Interviewer: The target is a ubiquitin-like domain-containing protein from flowering plants, possibly a single domain of it: MKVTVVSRSGRELVKGGLELNDSASVADLQEAIYKRTKKFYPSRQRLTLPLPPGSKDRPIVLNYKKSLKDYCDGNSDNITVVFKDLGPQVSYARFFSGSTWVL

The starting design is a 71-residue minibinder: SLELIYINMFNQIESEASTQEELEKKFIELLRFMKEQGYLELFVDIYAYAKEYADEADVKALLKAYKEVNQ

Here is the predicted structure of the unmutated complex.
């Protein structure tokens, strides 16, 4: 399947898109983006579905554990996703939930 | 650091909220939690992060929530 990755301005983040297995997960997409960009590791990425122009809805955020096909309505051959950089990340949220923390 | 934990909570709220109203409500809840813990001054760090990386509408929601919590 072909994945087109665009910024919120509409410019391609990854020129020519990405070719992934038809069973690929959102996590697989995040890893492929990292390999092509060398900068945006998975936890730095927010991936959303494109909204129709003029929509006031909040975009659907792609779930890390779901397959990309879960987001493909009627077109399983390609998908467009919108990328947002979350900046440098620290994994304290996972650490905090799994260990004692002094508040 | 603790400010990074709260920034991560901000990001999680941004990703989970389905409506602007839900976003504002969850930001109020986060900032009330920070106030109860004695760390509301760390709002400055969340706001600086959001001004750089978050959407303008989300920054406005965060600031609105702060004004409500800090009154």

Where do they meet?

Designer: The binder's first helix lies against target R46, V61, V90 and Y92. Tyrosines on its third helix meet the target loop at L86 and G87, and its acidic residues pair with target R8, R46, R58 and K84. All structures and binding effects here are computed predictions, not laboratory measurements.

Interviewer: In the first round, could N11->Q with L40->E boost affinity? Binder N11 hydrogen-bonds through its backbone to target R46, while L40 has no steady target contact.

Designer: No, the pair is predicted to reduce binding, so the starting design remains our template, the best so far. No reliable bound arrangement emerges, and either substitution could be responsible.

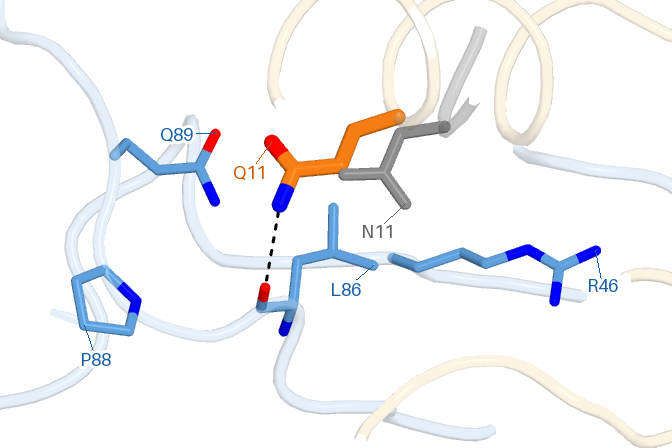
N11->Q near target R46, L86, P88 and Q89, with the old side chain gray, the new one orange and target residues blue. Throughout, dashed lines are the polar contacts of just the one model drawn; the text goes by what most predictions agree on, which may be fewer bonds.

Interviewer: Can you tell me whether I5->V with Y53->Q damages the interface? Binder I5 rests against target Y92, and binder Y53 against target L86 and G87.

Designer: Yes, predicted binding suffers badly, and the binder's placement becomes uncertain. Both substitutions remove nonpolar surface, which may loosen the packing.

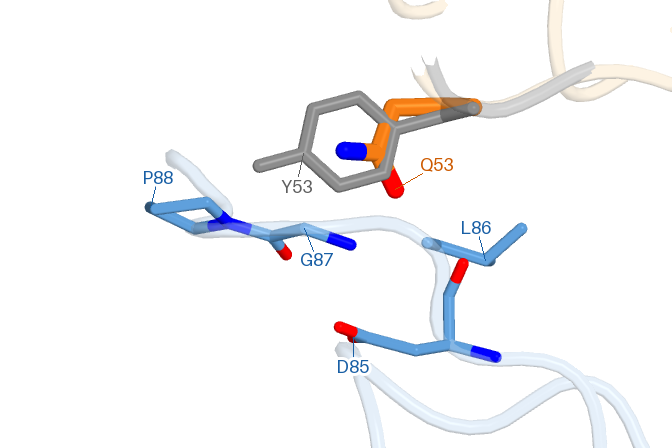
Y53->Q overlaid on the earlier pose, beside target D85, L86, G87 and P88.

Interviewer: Would A54->R hurt how the binder sticks? This loop alanine only grazes target K84.

Designer: Yes, it's predicted to hurt greatly, leaving no dependable pose. A long, positive side chain probably fits poorly beside the target's lysine.

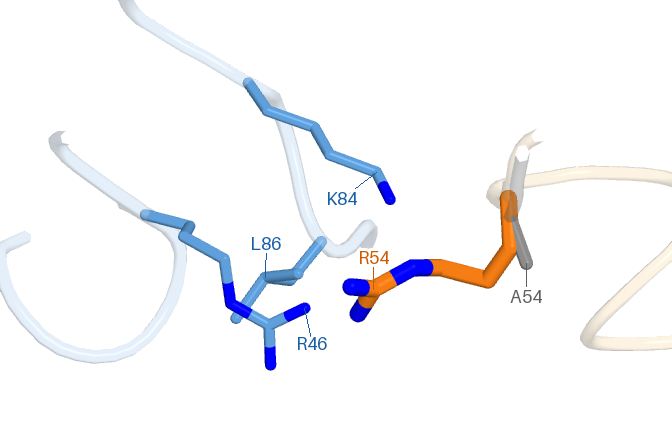
A54->R overlaid on the earlier pose, beside target R46, K84 and L86.

Interviewer: Could D55->G with D58->Y strengthen binding? Binder D55, in a loop, forms salt bridges with target R8 and K84, and D58, on the fourth helix, with target R58.

Designer: No, expected binding falls sharply, with no clear docking. Losing both charges against this basic surface is a plausible cause, though their shares can't be separated.

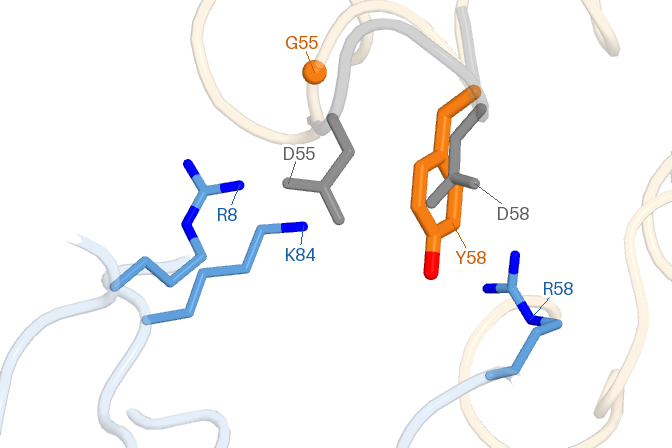
D55->G and D58->Y overlaid on the earlier pose, with target R8, R58 and K84.

Interviewer: Does E14->I with S15->D, on the first helix, damage the interface? Binder E14 forms salt bridges with target R46 and K84, and binder S15 touches target V61.

Designer: No, it's predicted to benefit binding, and this becomes the template. I14 retains packing against target R46 and a backbone hydrogen bond to target R58. D15 takes over the bridge to target R46 while touching V61. Binder N11 gains a hydrogen bond to target R46, and binder F33 reaches target L103. The acid may be better placed at 15, but neither substitution is tested alone.

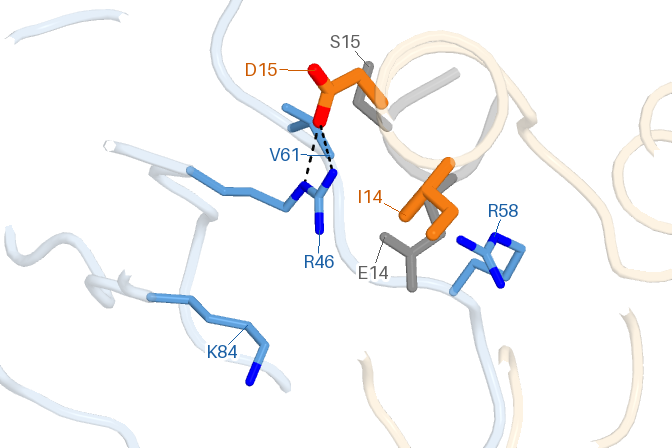
E14->I and S15->D with target R46, R58, V61 and K84.

Interviewer: Would Q20->M with D58->E hurt? Binder Q20, on the second helix, brushes target R58, the salt-bridge partner of binder D58.

Designer: No, there's no real predicted effect, so the template stays. M20 lies against that arginine and E58 keeps the bridge, suggesting that either acid can serve.

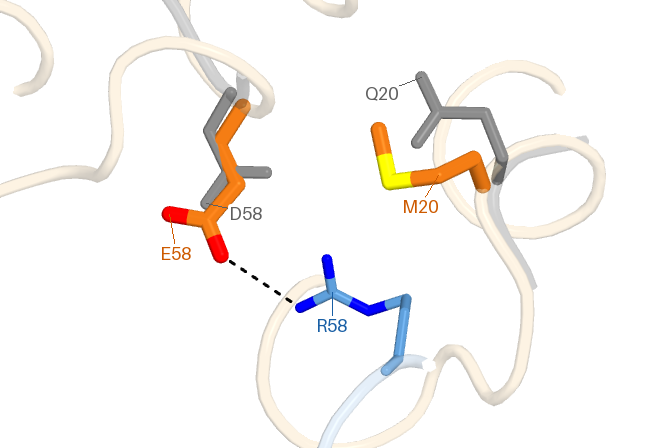
Q20->M and D58->E around target R58.

Interviewer: Could Y49->G with Y53->I raise affinity? Binder Y49 hydrogen-bonds to the backbone of target L86. Binder Y53 covers target L86 and G87, and its backbone now bonds to target K84.

Designer: No, modelled binding drops steeply, and no trustworthy pose remains. Removing both rings probably strips support from that target loop, and glycine may also destabilize the helix.

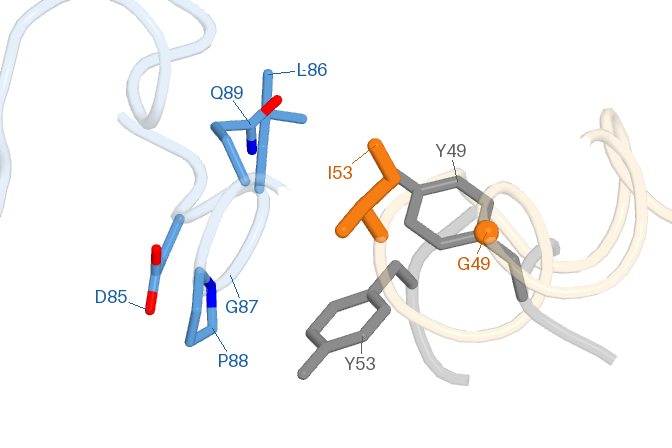
Y49->G and Y53->I with target D85, L86, G87, P88 and Q89.

Interviewer: Can you say whether F33->L damages the interface? This second-helix ring sits against target W101 and L103.

Designer: No, binding is predicted to hold, though the template keeps F33. Leucine touches only target L103, so the ring's contact with the tryptophan seems dispensable.

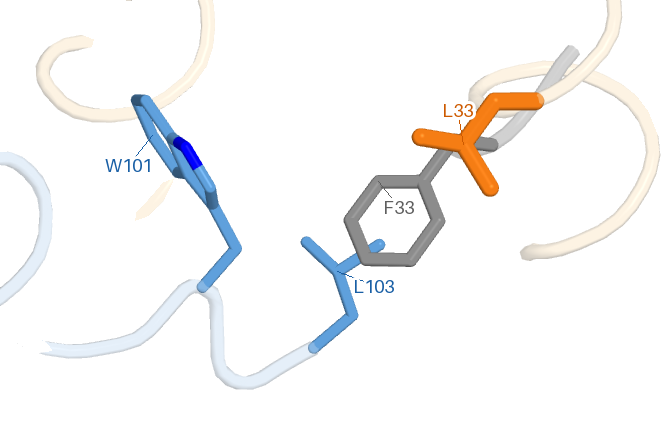
F33->L with target W101 and L103.

Interviewer: Would Y53->N alone hurt? Again, that's the tyrosine against target L86 and G87.

Designer: Yes, it's predicted to hurt severely, and the binder can't be placed with confidence. This isolates position 53. Since the glutamine and isoleucine variants also fare poorly, the broad aromatic ring probably matters.

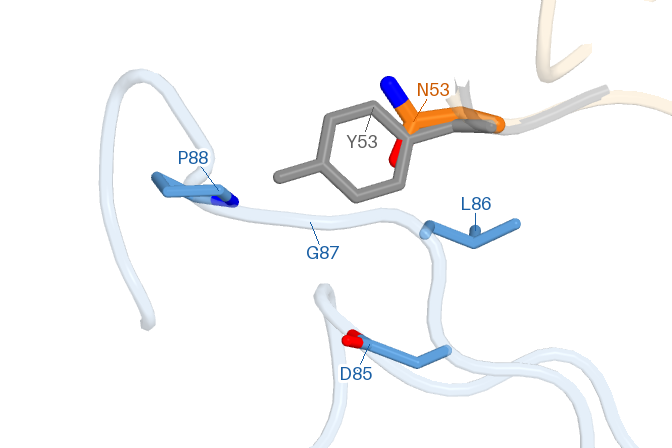
Y53->N overlaid on the earlier pose, beside target D85, L86, G87 and P88.

Interviewer: Could I14->L improve binding? Binder I14 leans on target R46, and its backbone bonds to target R58.

Designer: No, computed binding declines. Leucine keeps both contacts, but binder Y53 loses its backbone bond to target K84. Different branching may subtly alter how the binder sits.

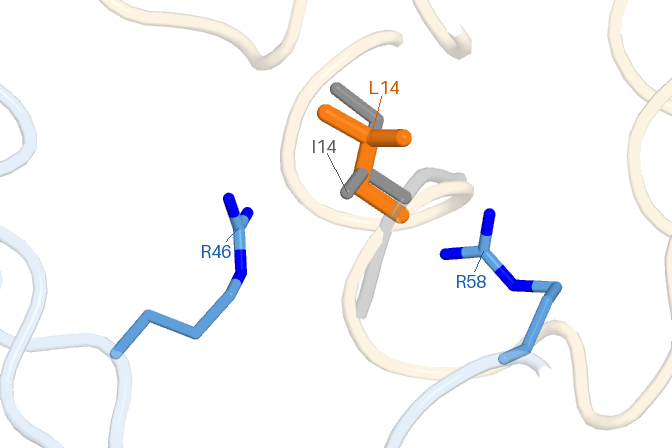
I14->L with target R46 and R58.

Interviewer: Does S18->V damage the interface? This loop serine hardly reaches target R58.

Designer: No, it's expected to benefit binding, and V18 joins the template. Valine makes just as little contact, so the contacts don't explain the gain.

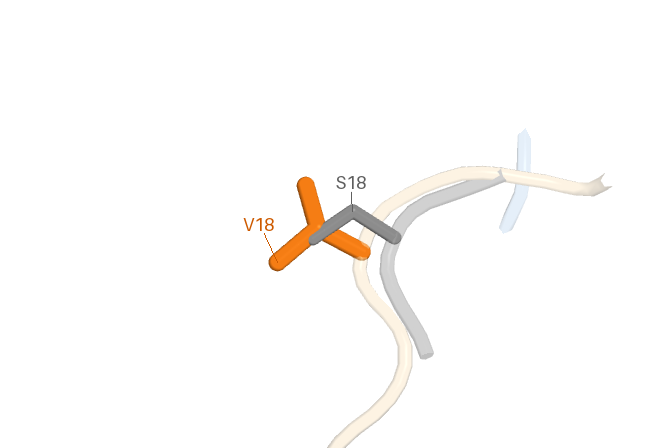
S18->V, with no target residue near enough to draw.

Interviewer: With V18 in place, would I14->L hurt? The isoleucine still meets target R46 and R58.

Designer: Yes, it's predicted to hurt again. Both contacts persist and binder A17 gains a backbone bond to target R58, but binder Y53 again loses its bond to target K84. The repeat suggests that shape matters here beyond hydrophobicity.

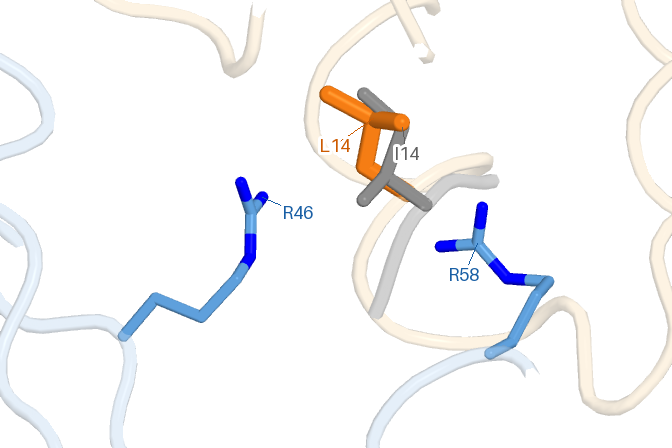
I14->L in the V18 template, with target R46 and R58.

Interviewer: Could A17->Q with Y49->T boost affinity? Binder A17, in a loop, skims target R58, while binder Y49 both touches and hydrogen-bonds to target L86.

Designer: No, predicted binding is far weaker, with no convincing pose. Threonine is probably too short to replace the tyrosine, though glutamine could also crowd the interface.

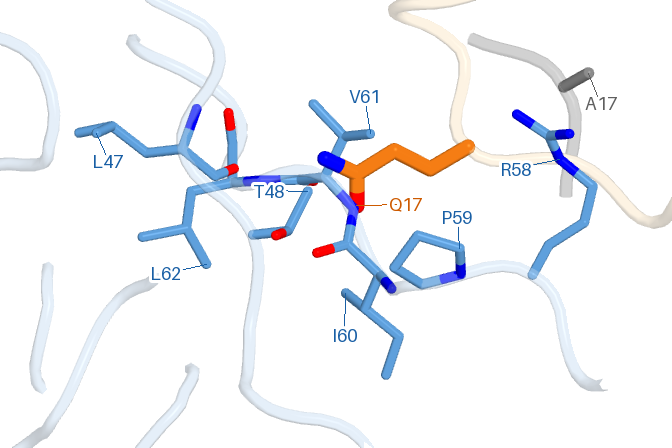
A17->Q overlaid on the earlier pose, with target L47, T48, R58, P59, I60, V61 and L62.

Interviewer: Can you tell me whether L4->E with D55->F harms the interface? Binder L4, on the first helix, contacts target V90, and binder D55 pairs with target R8 and K84.

Designer: Yes, modelled binding suffers heavily, and the docking is unresolved. Putting a charge against valine could be costly, as could losing the salt bridges.

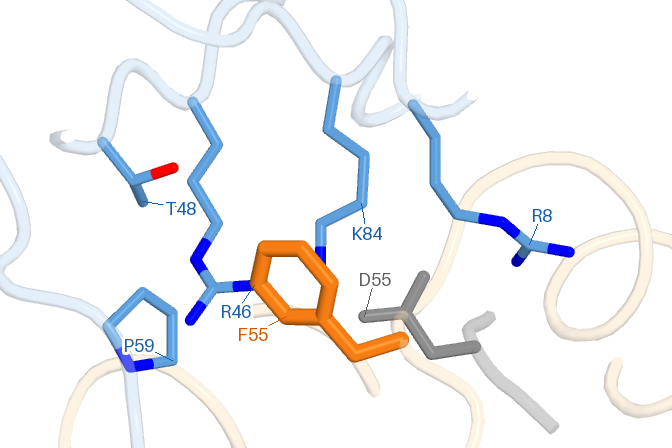
D55->F with target R8, R46, T48, P59 and K84.

Interviewer: Would L30->I hurt? This second-helix leucine has no consistent contact with the target.

Designer: Yes, it's predicted to hurt a lot. Isoleucine has none either, yet the pose shifts. Binder N8 leaves target A93, and binder A17 gains a backbone bond to target R58. Branching close to the backbone may disturb the binder's own helix packing.

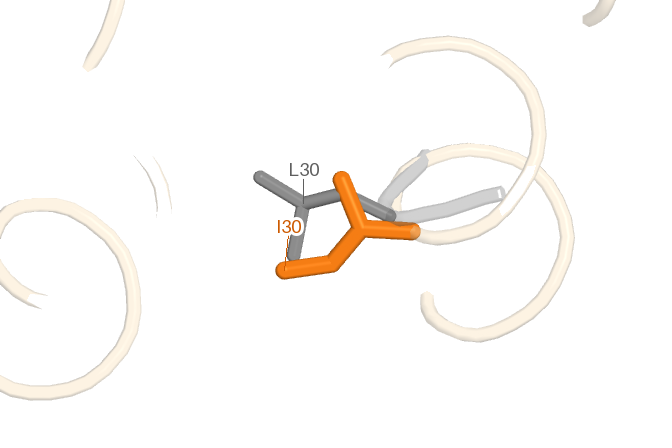
L30->I with the old binder overlaid on the new pose and no target residue near enough to draw.

Interviewer: Could M9->Y with Q20->Y tighten binding? Binder M9, on the first helix, rests on target W101, and binder Q20 just brushes target R58.

Designer: Yes, predicted binding rises greatly, and both enter the template. Y9 keeps the tryptophan contact and hydrogen-bonds to the backbone of target V102, while Y20 lies against target R58. Binder L4, Y6 and A17 gain contacts with target Q89, L103 and R58 respectively, while binder N8 and Y53 lose theirs with target A93 and K84. Tyrosine offers a hydroxyl and a flat face suited to tryptophan or arginine, so either substitution could drive the gain.

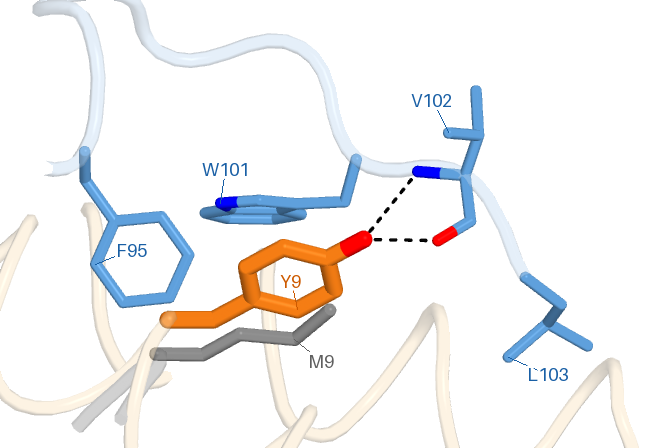
M9->Y with target F95, W101, V102 and L103.

Interviewer: Does Y39->L with D55->F damage the interface? Binder Y39, on the third helix, has no lasting target contact, and D55 now bridges only to target R8.

Designer: Yes, expected binding suffers greatly. The pose shifts, L39 grazes target L103, and F55 lies against target R8 and K84. Binder Y6 and Q12 gain hydrogen bonds to the target backbone, but Y6 comes off target L103, and binder L4 and Y49 off target Q89. Packing probably can't replace the charge pair, although L39 may contribute.

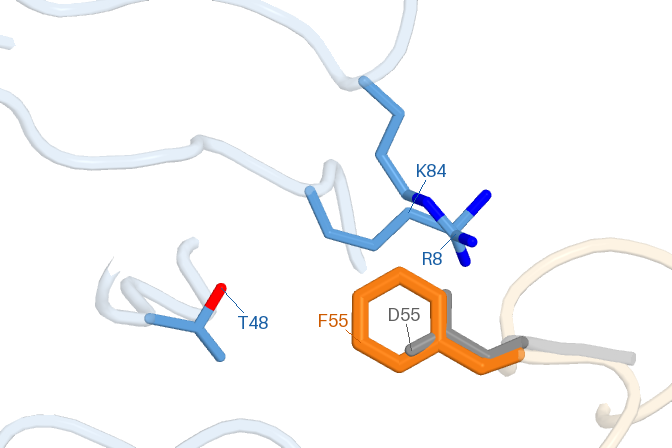
D55->F with target R8, T48 and K84.

Interviewer: Which design is best overall?

Designer: The one carrying M9->Y, E14->I, S15->D, S18->V and Q20->Y, which has a confidently modelled interface and is predicted to bind far better than the start: SLELIYINYFNQIIDEAVTYEELEKKFIELLRFMKEQGYLELFVDIYAYAKEYADEADVKALLKAYKEVNQ

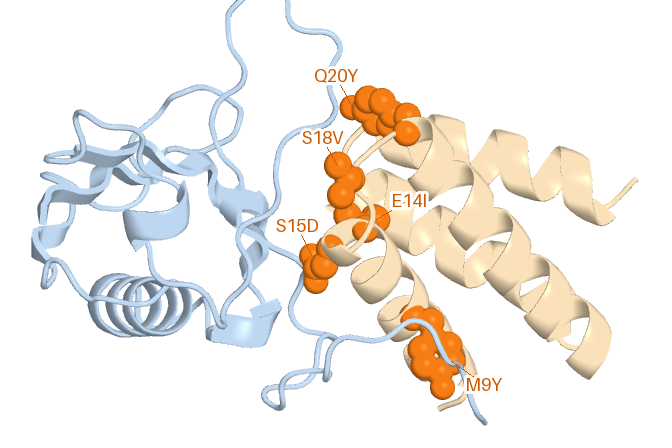
The whole final complex, with the target pale blue, the binder pale orange and side chains that differ from the start as orange spheres.

Interviewer: So what does this target want from a binder?

Designer: The predictions favor acids at binder positions 15, 55 and 58, facing target R46, R8 and R58 respectively. They favor tyrosines at binder 49 and 53 against the target's L86 loop, with the clearest evidence for 53. Tyrosines at 9 and 20, against target W101 and R58, are supported as a pair. Binder position 14 prefers isoleucine to leucine, 18 prefers valine to serine, and 33 accepts phenylalanine or leucine.

They argue against shrinking the tyrosines at 49 and 53, putting arginine at 54, or removing the acid at 55, though that removal is never tested alone. They also favor keeping binder L30, where even a conservative substitution shifts the modelled pose.